# Editing a minibinder against a sigma-70 region 2 protein

The target is the RNA polymerase sigma-70 region 2 domain-containing protein from *Telmatocola sphagniphila*.

Target sequence: MLIPMTVPVSIPVLSLEARQQAFVTILPLLETKARFALRDLASPHDREDAVAEVVALAWEHFRQSRPLPASRFIQQIPLFIATVRQRLSSCPV

Starting binder sequence: MKKIFELIREALSKAIKKIKKEGGKDGYIPLHKAKKIMKEVFKEVYNKIDNPEEKELFSSLFRLKFYIIHREIRRNGSYLIVIIQ

Modelled complex:
Amino acid sequence: MLIPMTVPVSIPVLSLEARQQAFVTILPLLETKARFALRDLASPHDREDAVAEVVALAWEHFRQSRPLPASRFIQQIPLFIATVRQRLSSCPV
Amino acid sequence: MKKIFELIREALSKAIKKIKKEGGKDGYIPLHKAKKIMKEVFKEVYNKIDNPEEKELFSSLFRLKFYIIHREIRRNGSYLIVIIQ
Repeated sequence: MLIPMTVPVSIPVLSLEARQQAFVTILPLLETKARFALRDLASPHDREDAVAEVVALAWEHFRQSRPLPASRFIQQIPLFIATVRQRLSSCPV
Repeated sequence: MKKIFELIREALSKAIKKIKKEGGKDGYIPLHKAKKIMKEVFKEVYNKIDNPEEKELFSSLFRLKFYIIHREIRRNGSYLIVIIQ
């Protein structure tokens, strides 16, 4: 039976490239916030690695989530940073 | 725009080939060597782009790919076969 009422649906589906392009508009802010938040790590290599992990985690959420305005996604940055910090402290190295 | 994404794919393909070539008999490559190769390929392509707006887009997209590959290398530890798309 149908229920397809006809809602004329023309919701654009974002391609991977369009999602990447949208994400990189906030990438410098994300890098800056992560770098600052993780400045207490003793090794520059450990800081670089942790920043990279924050960015990769953020990208996975951005790519898999329903598209959000960039301003709303920016509010999640502290959560990604905290998640990475917890992973670092749960492995005594 | 579409040209920049093709440049990204070409640069990543080149970087991955170099990384695989420097892998040991187990396919392992130390993270610092993989990072060095990625940075070298970045500079090579970046310097050939004339348009400043295209340079910035290339830089941002390449950094995103770099972070993804970095995470894959860390997760695989002793093995490095990184395939990205």

Binding has not been measured; all structures and outcomes here are computed predictions.

## Step 1

Binder His70, in helix 3, hydrogen-bonds to target Asp49 and packs against Asp49 and Ala52. Does changing histidine 70 to asparagine make a better, worse or equivalent binder?

Prediction: Equivalent, so the starting design stays. Asn70 keeps the hydrogen bond and the Ala52 contact but no longer packs against Asp49. A smaller polar group seems able to do the ring's main job.

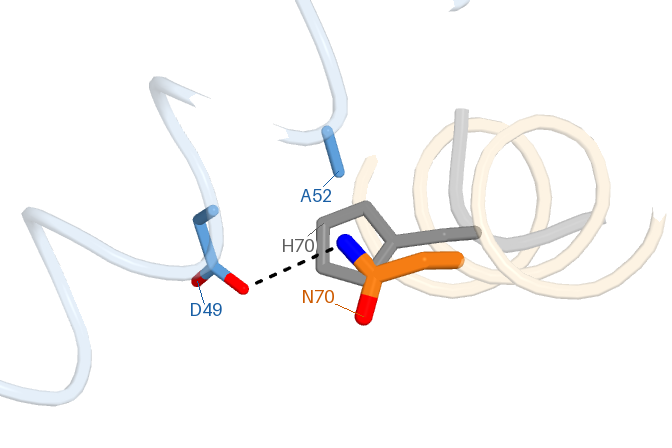
Histidine 70 to asparagine, with the old side chain gray, the new one orange and target Asp49 and Ala52 blue. In every panel, a dashed line is a polar contact in that particular model; the text follows the consensus of the predictions, so the two can differ.

## Step 2

Binder Leu61, in helix 3, rests against target Gln20 and Val24. Is there any binding penalty from changing leucine 61 to alanine?

Prediction: Yes, a penalty is expected, and Leu61 stays. Alanine reaches Val24 but not Gln20, and several other contacts shift, with binder Lys35 losing its salt bridge to target Glu48. A methyl group probably covers too little of this surface.

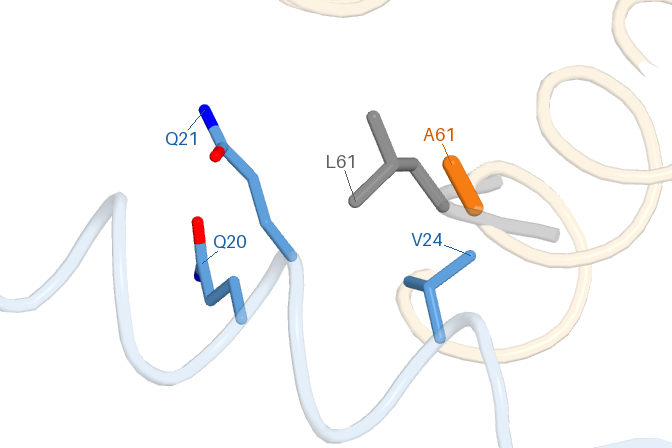
Leucine 61 to alanine, beside target Gln20, Gln21 and Val24.

## Step 3

Binder Phe5, in helix 1, lies against target Glu17. Might changing phenylalanine 5 to histidine be expected to weaken binding?

Prediction: No; binding should be similar, and the edit is not kept. Histidine makes the same contact, suggesting that a polar ring serves as well as a hydrophobic one here.

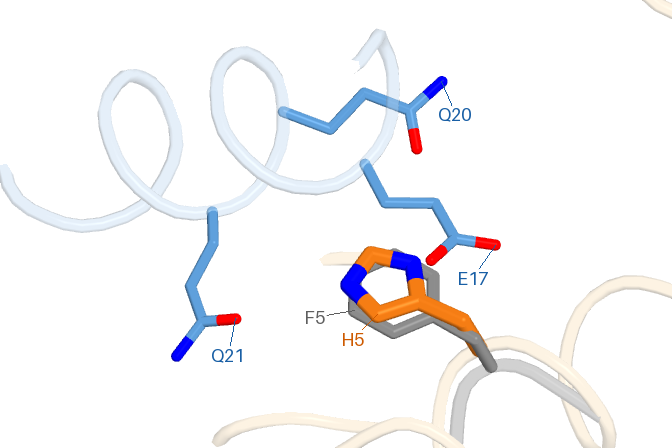
Phenylalanine 5 to histidine, with target Glu17, Gln20 and Gln21.

## Step 4

Binder Leu61 meets target Gln20 and Val24 from within helix 3. How would you characterise the effect of changing leucine 61 to proline?

Prediction: Strongly unfavourable: modelled binding suffers greatly, and Leu61 stays. The binder can no longer be placed reliably on the target. Proline lacks the backbone amide hydrogen that a helix uses, so it probably disrupts the helix carrying most of the interface.

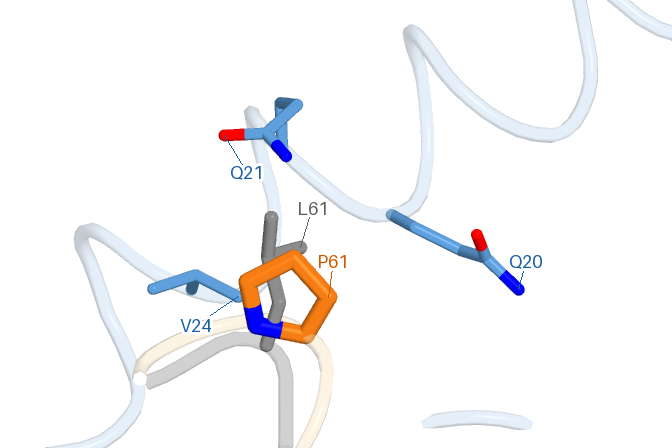
Leucine 61 to proline, with target Gln20, Gln21 and Val24.

## Step 5

Binder Ser60, in helix 3, touches target Val24. Evaluate serine 60 to phenylalanine: better binder, worse binder, or equivalent?

Prediction: A far worse binder, so Ser60 stays. The ring touches Val24 and also reaches target Pro28, but binder Arg63 loses its packing against target Leu27. The added bulk may keep the helices from settling together, in which case the new contact costs more than it gives.

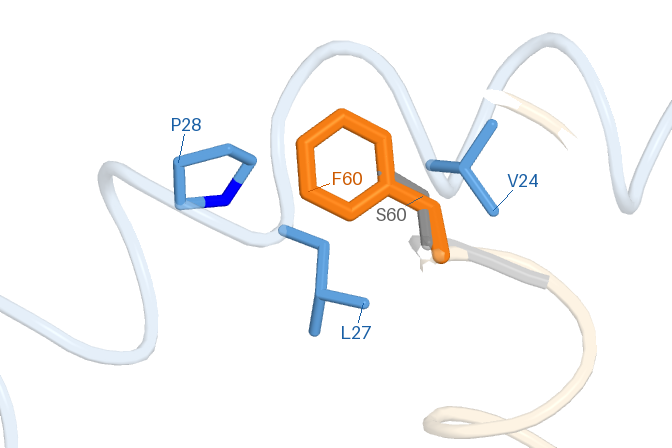
Serine 60 to phenylalanine, near target Val24, Leu27 and Pro28.

## Step 6

Binder Arg74, in helix 3, packs against target Asp49 and forms a salt bridge with it. Does changing arginine 74 to lysine carry any binding penalty?

Prediction: None is expected, and no bonus either, so Arg74 stays. Lysine only grazes target Asp49 and Glu53. Its positive charge may still attract this acidic patch without a steady salt bridge.

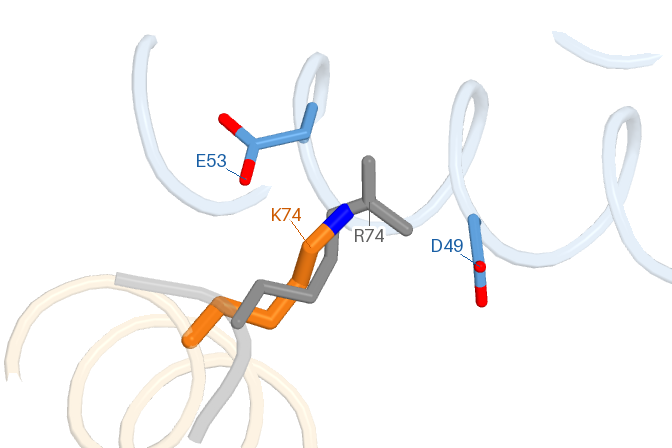
Arginine 74 to lysine, beside target Asp49 and Glu53.

## Step 7

Binder Arg75, in helix 3, makes only glancing contact with target Glu60. Might the arginine 75 to histidine variant be expected to bind more poorly?

Prediction: No; binding should be similar, and Arg75 stays. Histidine hydrogen-bonds to target Glu53, while binder Arg74 loses its salt bridge to target Asp49. The gain and loss may cancel, or both may matter little.

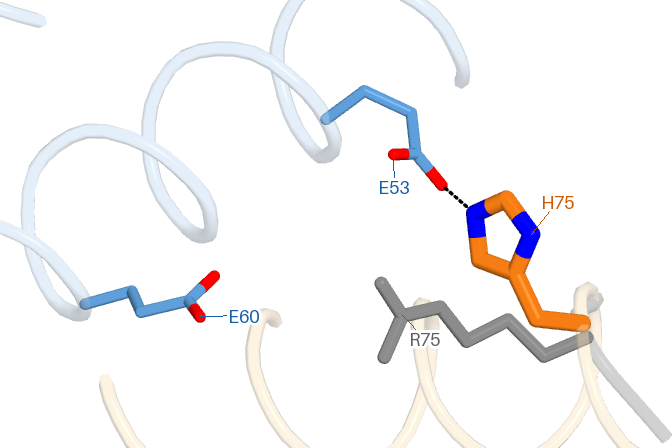
Arginine 75 to histidine, with target Glu53 and Glu60.

## Step 8

Binder Tyr67, in helix 3, hydrogen-bonds to target Glu31 and packs against Glu31, Ala52 and Val55. What effect does changing tyrosine 67 to leucine have on binding?

Prediction: Unfavourable: computed binding suffers, and Tyr67 stays. Leucine touches the same residues but cannot make the hydrogen bond. Binder Arg63 also ends up near the like charge of target Arg35, and binder Lys35 loses its salt bridge to target Asp49. This partly polar site seems to suit a hydrophobic ring tipped with a hydroxyl.

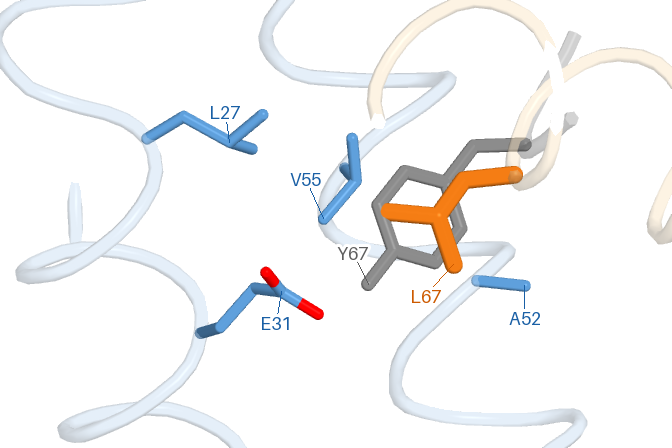
Tyrosine 67 to leucine, among target Leu27, Glu31, Ala52 and Val55.

## Step 9

Binder Met1, in the loop that starts the chain, leans on target Gln21. Evaluate methionine 1 to threonine: better binder, worse binder, or equivalent?

Prediction: Equivalent, and Met1 stays. Threonine hardly reaches Gln21, so this contact at the chain's end probably contributes little.

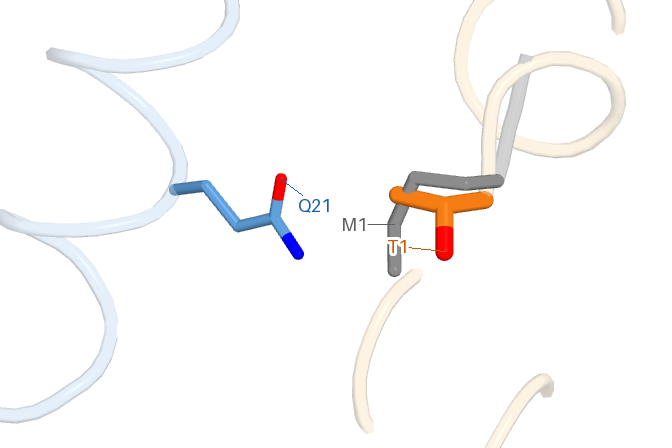
Methionine 1 to threonine, beside target Gln21.

## Step 10

Binder Ile68, in helix 3, sits against target Trp59. Is there any binding penalty from changing isoleucine 68 to leucine?

Prediction: None; a gain is expected, and this becomes the best design so far. Leucine keeps Trp59 and adds target Ala56. Binder Tyr67 gains a hydrogen bond to target Arg35, and binder Arg63 and His70 gain packing against target Glu31 and Glu48, respectively. Binder Met1, Lys35 and Leu64 lose their respective contacts with target Gln21, Asp49 and Gln20. Leucine branches farther from the backbone than isoleucine, which probably suits both the helix and this hydrophobic patch.

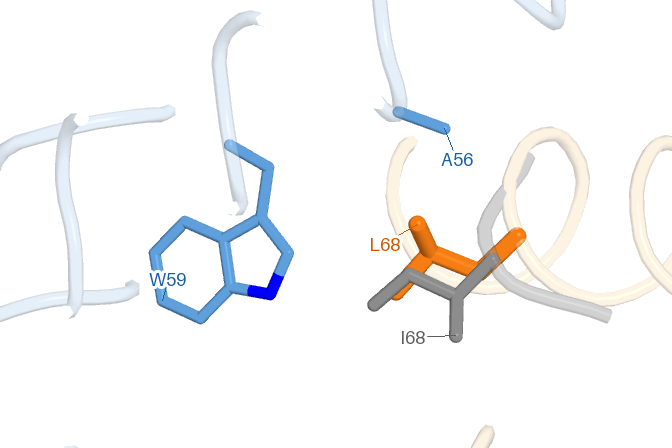
Isoleucine 68 to leucine, beside target Ala56 and Trp59.

## Step 11

In the design carrying Leu68, binder Asn76 lies in the loop after helix 3 and has no lasting contact with the target. Might changing asparagine 76 to glycine be expected to weaken binding?

Prediction: No; it should bind better, and the best design so far now carries Leu68 and Gly76. Glycine has no lasting contact either, so the contacts do not explain the gain. It may ease the turn out of the helix by allowing unusual backbone angles.

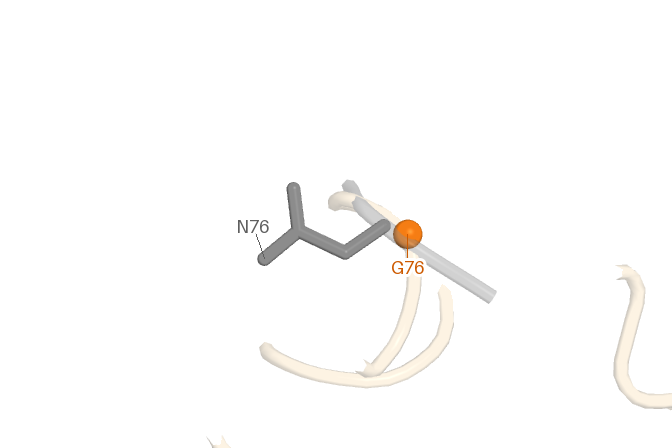
Asparagine 76 to glycine, with no target residue near enough to draw.

## Step 12

Binder Lys48, in helix 2, makes no persistent contact with the target. How would you characterise the effect of changing lysine 48 to serine?

Prediction: Unfavourable: modelled binding falls below that of the best design so far, and Lys48 stays. Serine also lacks a persistent contact, so the interface offers no explanation. Its weaker preference for helices may destabilise the binder.

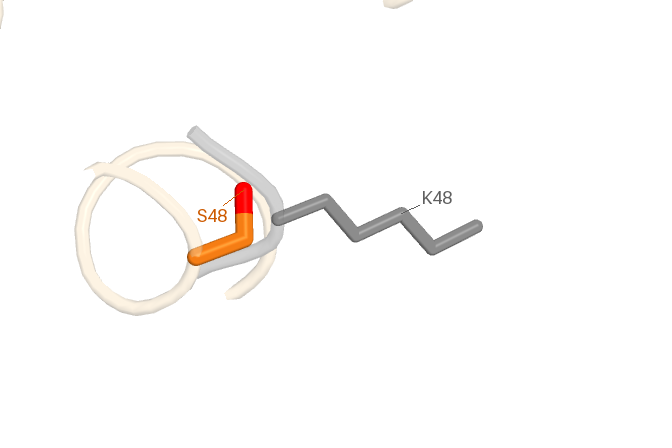
Lysine 48 to serine, with no target residue within drawing range.

## Step 13

Binder Ser60 lies against target Val24. Does changing serine 60 to alanine make a better, worse or equivalent binder?

Prediction: A worse binder, so Ser60 stays. Alanine still touches Val24, but binder Leu57 loses the contact with target Gln21 that it has in the best design so far. Binder Arg63 also comes away from target Leu27, as it does with phenylalanine at position 60. Small size alone is therefore not enough, and serine's hydroxyl may help set the local geometry.

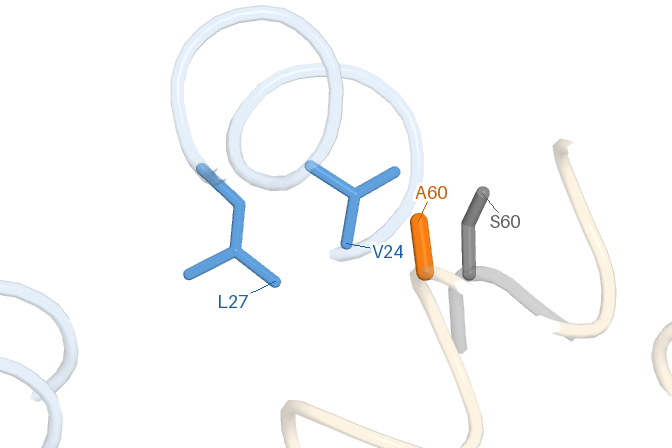
Serine 60 to alanine, near target Val24 and Leu27.

## Step 14

Binder Ile69, in helix 3, has no stable contact with the target. Does changing isoleucine 69 to alanine carry any binding penalty?

Prediction: Yes, a large penalty is expected, and Ile69 stays. Alanine has no stable contact either, yet distant contacts change. Binder Met1 replaces Leu57 against target Gln21, and binder Gln85 loses a backbone hydrogen bond to target Gln20. Ile69 may support the binder's own core and so hold the binding face in shape.

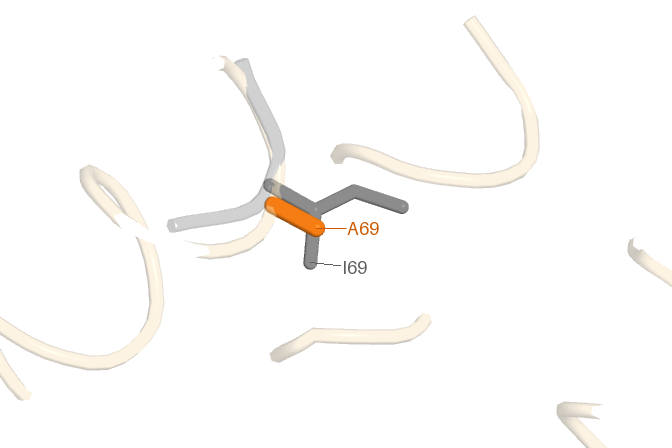
Isoleucine 69 to alanine, with no target residue close enough to show.

## Step 15

Binder Lys35, in helix 2, forms a salt bridge with target Glu48. Might the lysine 35 to arginine variant be expected to bind more poorly?

Prediction: Yes, much poorer binding is expected, and Lys35 stays. Arginine keeps the bridge, and binder Leu64 regains target Gln20. Binder Arg75 loses a salt bridge with target Glu53 but also escapes the like charge of target Arg87. These mixed changes do not readily explain so large a drop; arginine's broader tip may fit poorly.

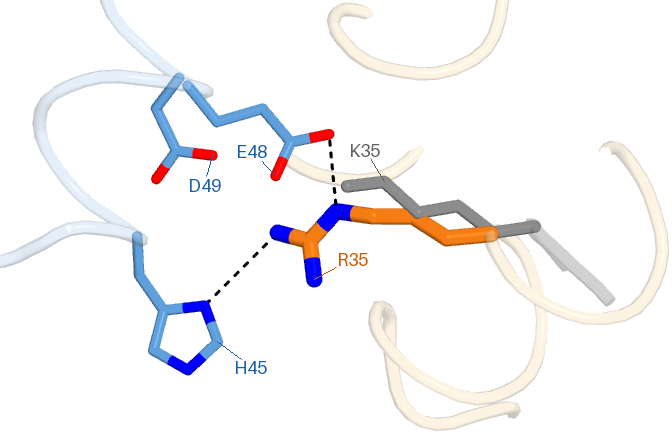
Lysine 35 to arginine, with target His45, Glu48 and Asp49.

## Step 16

Binder Leu64, in helix 3, nestles among target Phe23, Val24 and Trp59. What effect does changing leucine 64 to isoleucine have on binding?

Prediction: Strongly unfavourable: computed binding suffers badly, and Leu64 stays. Isoleucine keeps Phe23 and Trp59 but loses Val24, and binder Leu57 parts from target Gln21. The two side chains are the same size, so shape is the likely cause. As at position 68, branching next to the backbone seems to fit less well.

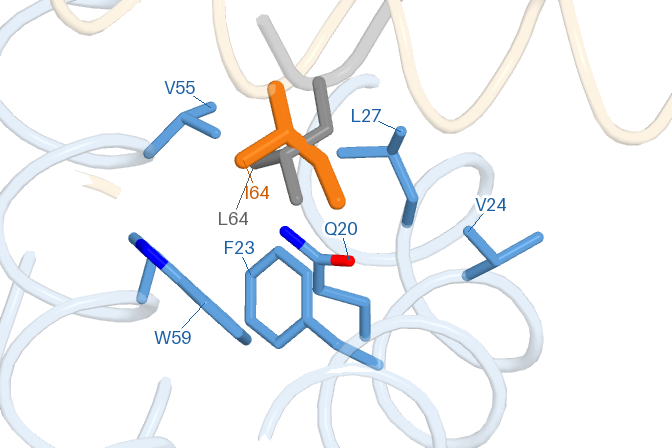
Leucine 64 to isoleucine, among target Gln20, Phe23, Val24, Leu27, Val55 and Trp59.

## Step 17

Binder Lys35 pairs its positive charge with target Glu48. Evaluate lysine 35 to phenylalanine: better binder, worse binder, or equivalent?

Prediction: A far worse binder, so Lys35 stays. Phenylalanine finds no lasting partner on the target. Binder Leu64 regains target Gln20, but binder Gln85 loses its hydrogen bond there, and binder Arg63 leaves target Leu27. A nonpolar ring probably suits this acidic spot poorly, though the arginine result suggests that lysine's slender shape matters as well as its charge.

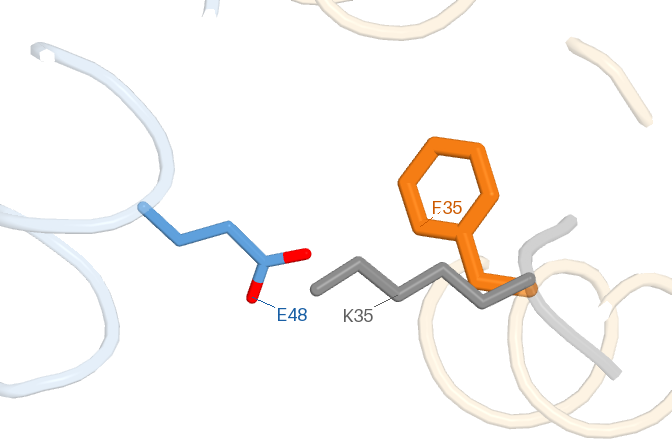
Lysine 35 to phenylalanine, with target Glu48.

## Step 18

Binder Arg74 rests against target Asp49 and forms a salt bridge with it. Is there any binding penalty from changing arginine 74 to serine?

Prediction: Yes, a penalty is expected, and Arg74 stays. Serine only brushes Asp49, and binder Leu57 loses target Gln21. Lysine also gives up the bridge yet is tolerated in the starting design, so a long, positively charged side chain is probably what counts.

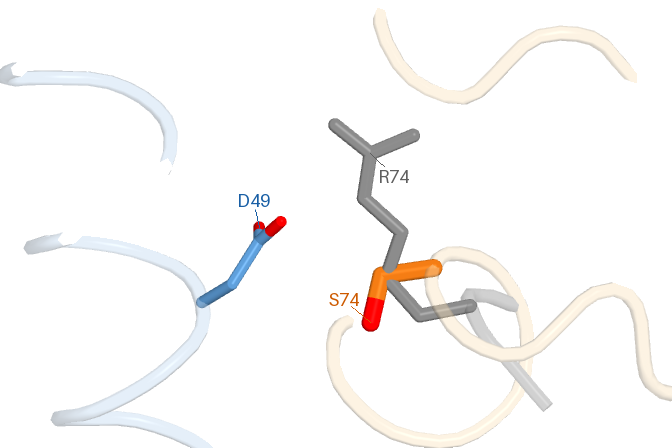
Arginine 74 to serine, beside target Asp49.

## The final design

The best design overall carries two edits, isoleucine 68 to leucine and asparagine 76 to glycine. It is predicted to bind far better than the starting design, and its interface is modelled with confidence.

Final binder sequence: MKKIFELIREALSKAIKKIKKEGGKDGYIPLHKAKKIMKEVFKEVYNKIDNPEEKELFSSLFRLKFYLIHREIRRGGSYLIVIIQ

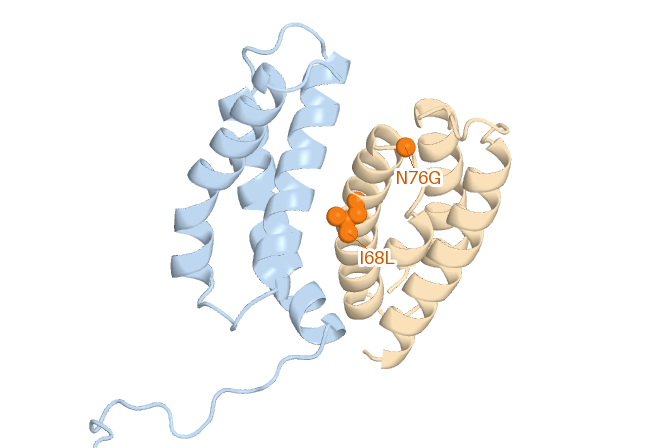
The whole final complex, with the target pale blue, the binder pale orange and the side chains that differ from the start as orange spheres.

## What this target wants from a binder

The predictions favour an interface carried by binder helix 3, with a hydrophobic centre. Leucines at binder positions 61, 64 and 68 together cover target Gln20, Phe23, Val24, Ala56 and Trp59. Beside them, binder position 60 does best with a small, polar serine. Position 67 favours tyrosine, which combines packing with hydrogen bonds to target Glu31 and Arg35.

Near the target's acidic Glu48 and Asp49, the predictions favour lysine specifically at binder position 35, arginine or lysine at 74, and a hydrogen-bonding histidine or asparagine at 70. Binder positions 1, 5 and 75 tolerate the replacements tried. Among binder residues without direct contacts, Lys48, Ile69 and Gly76 are preferred, probably because they support the fold.

The largest predicted losses in the binder come from proline at 61, phenylalanine at 60, isoleucine at 64, alanine at 69, and arginine or phenylalanine at 35. The predictions also advise against alanine at 60 or 61, leucine at 67, and serine at 48 or 74.